Engineer: The target is NapD, a bacterial chaperone for periplasmic nitrate reductase. Its sequence is: MIVSGVVIETLPGSADVVAARLRAVAQIAVEGSDGDCRLAAIWEGESGEALERFAEDLLAGDEQILGVFPVYVGEDEE

The starting antibody Fv, numbered sequentially along each chain, is: VH: QVQLVESGPALVKPTQTLTLTCSFSGFSLSTSGYGVSWIRQPPGKALEWLALINWRDIKLYSSSLKTRLTISKDTSKSQVVLTMTNMDPVDTATYYCARATIDLFSEESSLDLWGRGTLVTVSS VL: QPVLTQPPSASGTPGQRVTISCSGSSSNIGKFYVSWYQQVPGTAPKLLIYGNNKRPSGVPDRFSGSKSATSASLAISGLQSEDEADYYCAAADFSGFEYEVFGGGTKLTVL

Computed backbone of the complex, before any changes:
């Protein structure tokens, strides 16, 4: 299992609305919001390619999301 | 004010299990954004990251060593413990614990304070 | 072999500017912020630069960092004899799933 801490950048004023929508997304857990344009979140998946696809799908499906930026990555327990 | 101190030094025999304790003060692993990481440095060689545990009990391991490593914390004692199984002479190194500071909002992650290190020697 | 490549040594005279390079790939420096660590012989590493170009409190402003594409650079202006140390770059790596990978280190000599 791969774990990545990410920042999700949103349109100004959209962070909390986007956070609410992301609660339905199983691979990501929102950890906090700046109340404006940034979310802190934890992503889990199988590979770095899976995170890239996840980010692409997220951007394609939500016009208020501007980007998904990894801050760290690592391998969890087997 | 903030300090981390590794247990040891240690002398272990090949195949034995190493247990290292990092005792820290001046911060808490219940505080968002903090973690403790282990790094080693064989004599005369480069730094090698081993493991990290953070305030949410997320545990991350070096991919090449993950089957030999276990990291845990006791937040009430301000301690982090690293266990490494099946020690070999190539594992002889200075082992450091360091505070990891992770701020996802600013996209920043670093090892901002390090312990003084502890020598672990593996020989028969 | 380290994932991040640094020259094994660098040198300069007092007052000069020296740069130390760190070469990586799209899976590490291309994706993640870079940190730099200074290690005076016989001591523990010390954080020198984080977030590509930020200095922690107590680090002189003659130390600066930069990043371009998949490479990073540490610059030391106004070189002083106390800057003689080993310098390591570091970043996360997606291809190896490593929270931190270090460069091989650069021994800086002040002539």

Where is the site?

Analyst: Mostly on NapD's β-strands, where Val3, Val7, Val71, Tyr72 and Val73 lie among charged residues such as Glu31, Arg38 and Glu75. All structures and binding effects here are computed, and none has been tested experimentally.

Engineer: Does the VL phenylalanine 97 to glycine variant bind less well than the starting design?

Analyst: Yes, less well, by prediction. This CDR-L3 residue gives up packing against NapD's Ile2 and Ser47, and a new backbone hydrogen bond to Glu75 apparently cannot compensate.

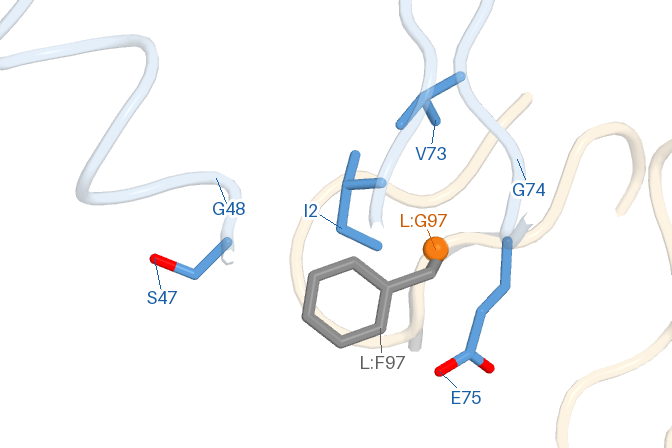
VL phenylalanine 97 to glycine near NapD's Ile2, Ser47 and Glu75, with the old side chain gray, the new orange and target residues blue. Dashes in these pictures mark polar contacts in a single prediction; only those that persist from model to model count as bonds in the text.

Engineer: Would VH glutamate 107 to tyrosine change binding?

Analyst: Yes, predicted binding is far stronger. In CDR-H3, glutamate forms a salt bridge with NapD's Arg38 and touches Val7 and Val71. Tyrosine keeps both valines, lies against Arg38 and Phe69, and hydrogen-bonds to Glu9. A ring with a polar tip seems to suit this mixed surface. This becomes the baseline.

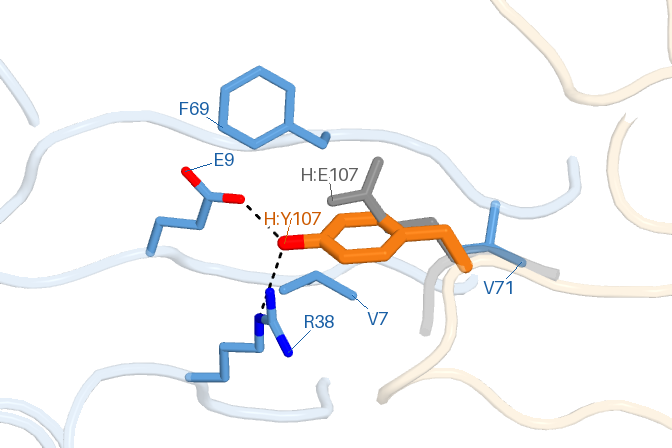
VH glutamate 107 to tyrosine, with NapD's Val7, Glu9, Arg38, Phe69 and Val71.

Engineer: Is VH phenylalanine 105 to glutamine, with VL phenylalanine 32 to tyrosine, bad news?

Analyst: Yes, very bad news for predicted binding. In the baseline, VH Phe105 covers NapD's Gly32 to Asp34 and Arg38 to Ala40, while VL Phe32 covers Pro70 to Val73. The variant has no reliable pose. Both mutations add polarity, but their effects cannot be separated.

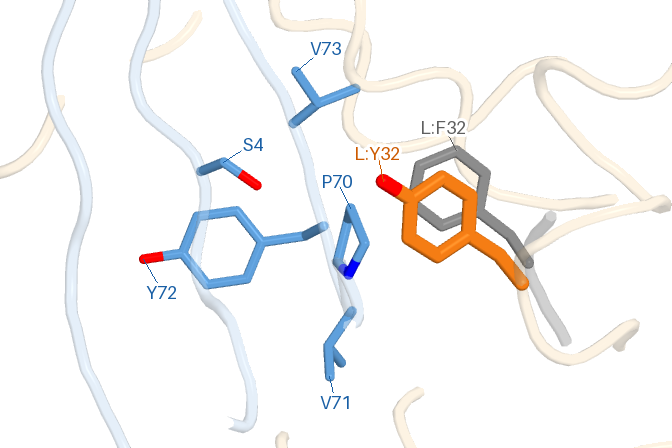
VL phenylalanine 32 to tyrosine, superimposed on the baseline pose beside NapD's Pro70 to Val73.

Engineer: Does the variant with VL phenylalanine 97 to lysine and tyrosine 99 to phenylalanine bind more tightly?

Analyst: Yes, it is modeled as tighter. Lys97 keeps NapD's Ile2 and trades Gly48 for Glu75, where a positive charge plausibly helps. Phe99, like tyrosine, rests on Tyr72 and makes a backbone hydrogen bond to Val73. VL Lys31 also gains a salt bridge to NapD's Glu52, and VH Lys66 reaches Asp76 and Glu77. Both mutations carry forward.

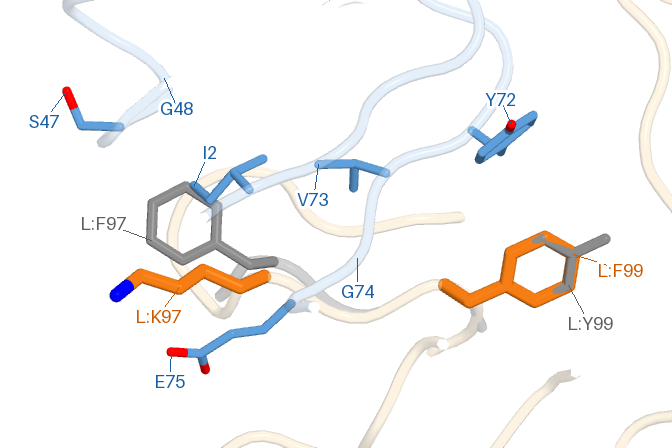
VL phenylalanine 97 to lysine and tyrosine 99 to phenylalanine, with NapD's Ile2, Tyr72, Val73 and Glu75.

Engineer: Does VH serine 106 to glutamate weaken binding?

Analyst: No, it should bind about as well. Serine has no lasting contact, and glutamate only grazes NapD's Arg38, forming no salt bridge. The baseline stays.

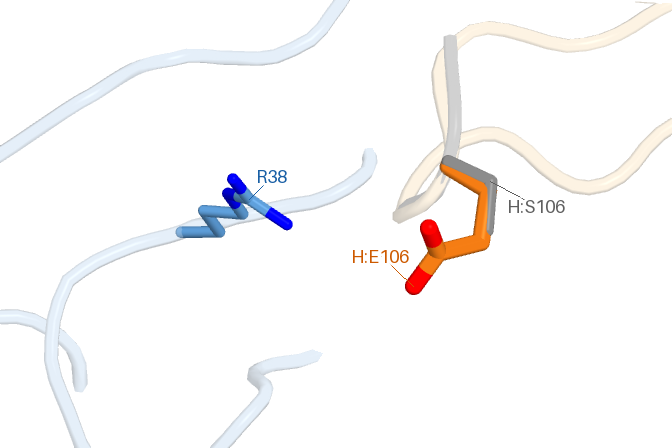
VH serine 106 to glutamate, with NapD's Arg38.

Engineer: Would reverting VH tyrosine 107 to glutamate make a difference?

Analyst: Yes, computed binding weakens. The salt bridge to NapD's Arg38 returns, but the Phe69 contact and Glu9 hydrogen bond go. The ring again appears worth more than the charge pair.

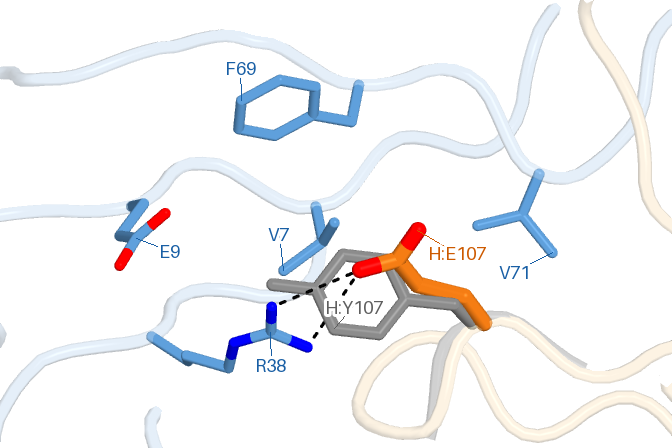
VH tyrosine 107 to glutamate, with NapD's Glu9, Arg38 and Phe69.

Engineer: Is VH phenylalanine 105 to leucine bad for binding?

Analyst: No, it is predicted to help, and becomes the baseline. Leucine lets go of NapD's Gly32 and Asp34 but keeps Ser33 and Arg38 to Ala40, with a backbone hydrogen bond to Arg38. It may simply fit better, since the gain comes despite VL Lys31 losing its salt bridge.

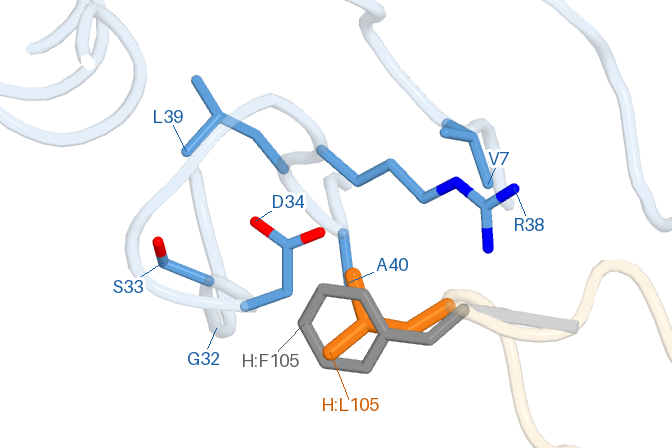
VH phenylalanine 105 to leucine, with NapD's Ser33 and Arg38 to Ala40.

Engineer: Does VH leucine 105 to valine tighten binding?

Analyst: No, predicted binding is far weaker. Valine holds none of leucine's contacts, and neighboring VH Leu104 comes away from NapD's Gly5, Val71 and Tyr72. A shorter side chain, branched beside the backbone, may unsettle the loop.

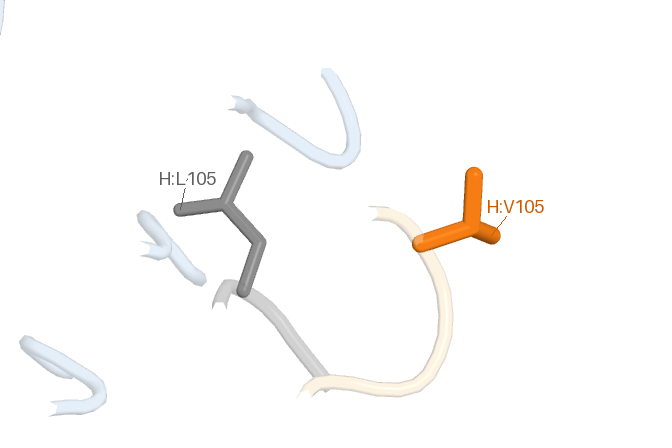
VH leucine 105 to valine, with the earlier binder superimposed on the new pose and no target residue near enough to draw.

Engineer: Does the VH lysine 59 to arginine variant bind less well?

Analyst: No, about equally in the model. Either side chain in this CDR-H2 position only skims NapD's acidic Glu75 to Glu77. The baseline keeps lysine.

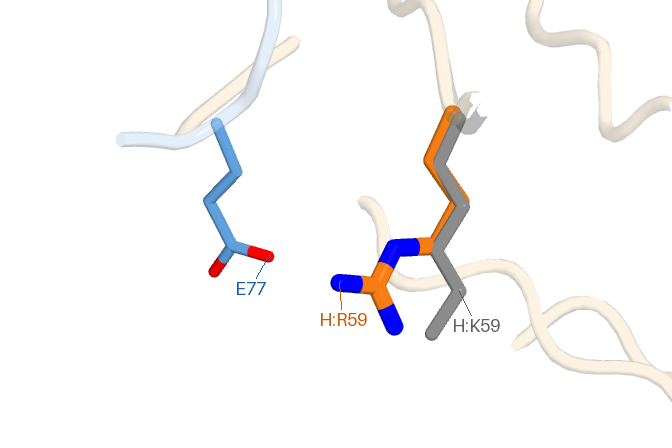
VH lysine 59 to arginine, with NapD's Glu77.

Engineer: Would VH leucine 104 to glutamine, with VL phenylalanine 94 to lysine, alter binding?

Analyst: Yes, it is expected to be much weaker, with no dependable pose. In the baseline, Leu104 sits on NapD's Gly5, Ala40, Val71 and Tyr72, and Phe94 on Gly48, Leu51 and Val73. These largely nonpolar patches probably disfavor polar replacements, though either mutation could be responsible.

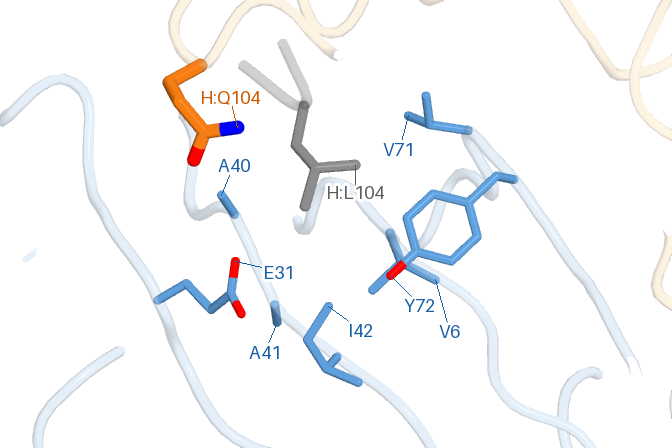
VH leucine 104 to glutamine, superimposed on the baseline pose near NapD's Ala40, Val71 and Tyr72.

Engineer: Is VH leucine 60 to glycine bad news?

Analyst: Yes, predicted binding drops. Glycine cannot replace leucine's packing on NapD's Val3, Tyr72 and Gly74. CDR-H2 also shifts its contacts, with the backbone hydrogen bond to Glu75 passing from VH Tyr61 to Lys59.

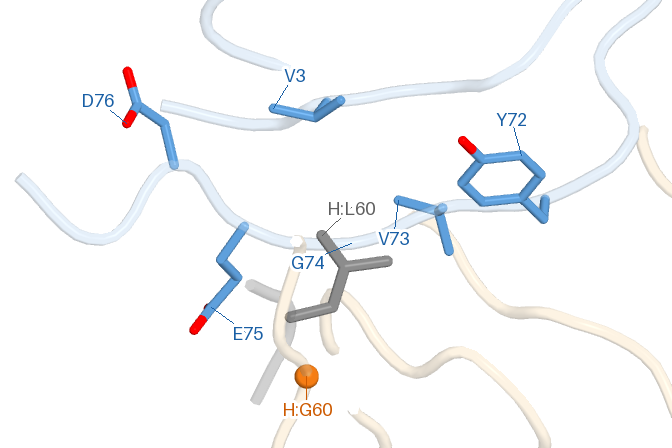
VH leucine 60 to glycine, with NapD's Val3 and Tyr72 to Asp76.

Engineer: Does the VH serine 109 to threonine variant bind more tightly?

Analyst: No, computed binding is essentially unchanged. Both residues merely brush NapD's Val71, so the extra methyl seems to add little. Serine stays.

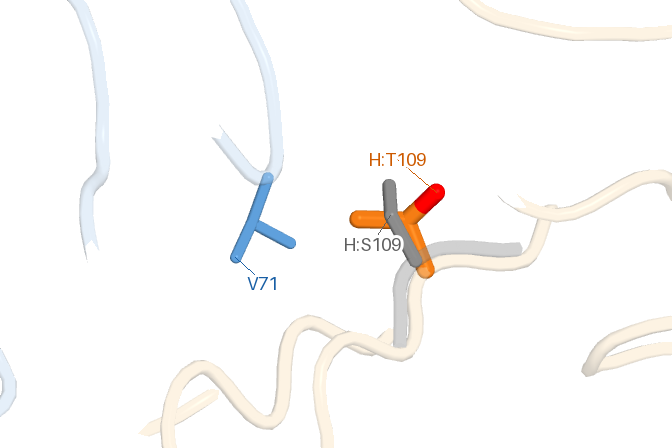
VH serine 109 to threonine, with NapD's Val71.

Engineer: Does reverting VL phenylalanine 99 to tyrosine weaken binding?

Analyst: No, the prediction is about the same, and phenylalanine stays. Both rings rest on NapD's Tyr72, and the backbone bond to Val73 persists. This suggests that VL Lys97 supplies the earlier pair's gain.

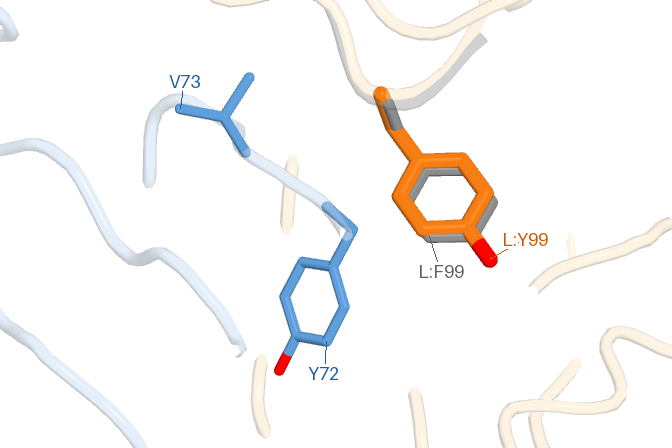
VL phenylalanine 99 to tyrosine, with NapD's Tyr72 and Val73.

Engineer: Would VH tyrosine 107 to valine, with VL phenylalanine 94 to glycine, change binding?

Analyst: Yes, it is modeled as far weaker. Val107 keeps NapD's Val7 and Val71 but loses Arg38 and the Glu9 hydrogen bond. Gly94 abandons Gly48 and Leu51 and scarcely reaches Val73. Both lose packing, so either may contribute.

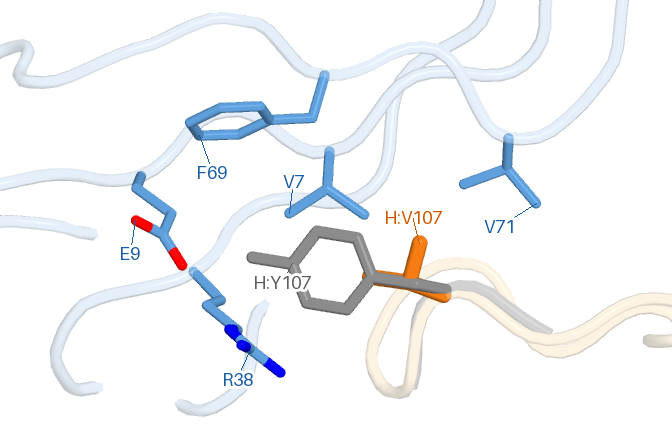
VH tyrosine 107 to valine, with NapD's Val7, Glu9, Arg38 and Val71.

Engineer: Is VH asparagine 54 to phenylalanine harmful?

Analyst: No, it is predicted to be neutral and is not kept. The ring turns a glancing contact with NapD's Tyr72 into packing, but VH Ile58 loses Ile42, perhaps offsetting that.

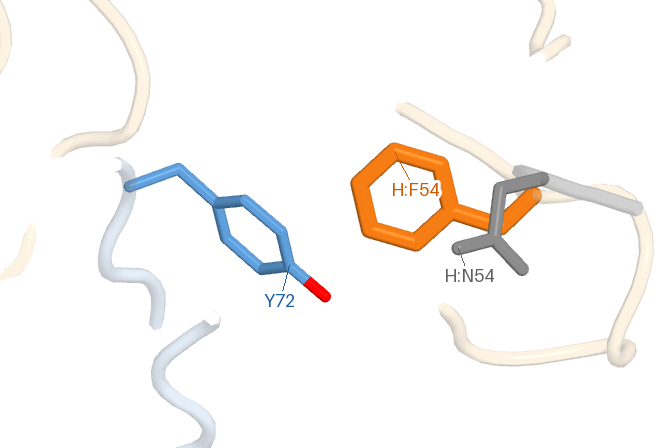
VH asparagine 54 to phenylalanine, with NapD's Tyr72.

Engineer: Does the VL phenylalanine 32 to lysine variant bind more tightly?

Analyst: No, predicted binding is far weaker, and no convincing pose emerges. This CDR-L1 ring lies along NapD's Pro70 to Val73, a hydrophobic stretch that likely accommodates a charge poorly.

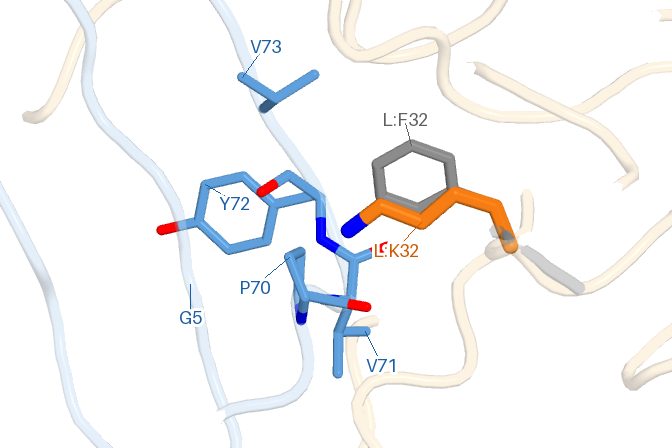
VL phenylalanine 32 to lysine, superimposed on the baseline pose beside NapD's Pro70 to Val73.

Engineer: Does VH glutamate 108 to tryptophan bind less well?

Analyst: No, about as well, by prediction. Even tryptophan hardly reaches NapD's Val71, and VH Leu105 loses its backbone bond to Arg38. Glutamate stays.

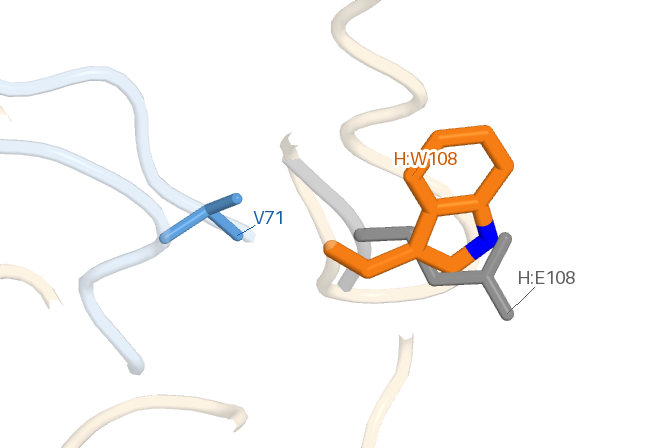
VH glutamate 108 to tryptophan, with NapD's Val71.

Engineer: Would VH leucine 105 to isoleucine, with VH serine 109 to proline, affect binding?

Analyst: Yes, computed binding is far weaker. Proline settles against NapD's Val71, but isoleucine retains only a faint touch on Arg38, and VH Leu104 loses Gly5 and Ala40. Isoleucine branches like valine, which makes it a suspect, although proline could also distort the loop.

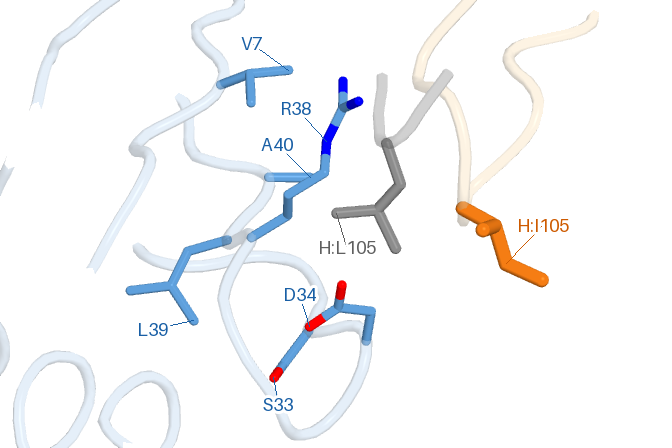
VH leucine 105 to isoleucine, with NapD's Ser33 and Arg38 to Ala40.

Engineer: Which design is best overall?

Analyst: The one with VH Leu105 and Tyr107 plus VL Lys97 and Phe99. It is predicted to bind far better than the start, with a confidently modeled interface. Its sequence is: VH: QVQLVESGPALVKPTQTLTLTCSFSGFSLSTSGYGVSWIRQPPGKALEWLALINWRDIKLYSSSLKTRLTISKDTSKSQVVLTMTNMDPVDTATYYCARATIDLLSYESSLDLWGRGTLVTVSS VL: QPVLTQPPSASGTPGQRVTISCSGSSSNIGKFYVSWYQQVPGTAPKLLIYGNNKRPSGVPDRFSGSKSATSASLAISGLQSEDEADYYCAAADFSGKEFEVFGGGTKLTVL

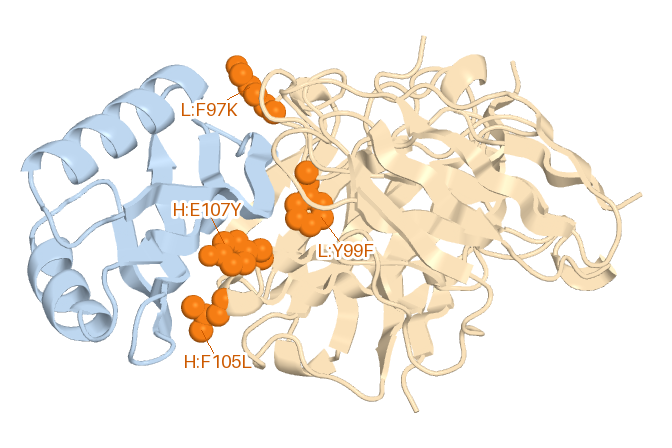
The final complex, with NapD pale blue, the binder pale orange and mutated side chains as orange spheres.

Engineer: What does NapD want from a binder?

Analyst: The predictions favor hydrophobic cover across its strands: leucine at VH 60 and 105, phenylalanine at VL 32 and, on evidence from paired mutations only, VH Leu104 and VL Phe94. They favor tyrosine at VH 107, combining packing with a hydrogen bond to NapD's Glu9, and lysine at VL 97, beside the acidic Glu75. Either phenylalanine or tyrosine serves at VL 99.

The substitutions at VH 54, 59, 106, 108 and 109, taken singly, offer little. The predictions argue against glycine at VH 60 or VL 97, lysine at VL 32, glutamate at VH 107, and valine or probably isoleucine at VH 105.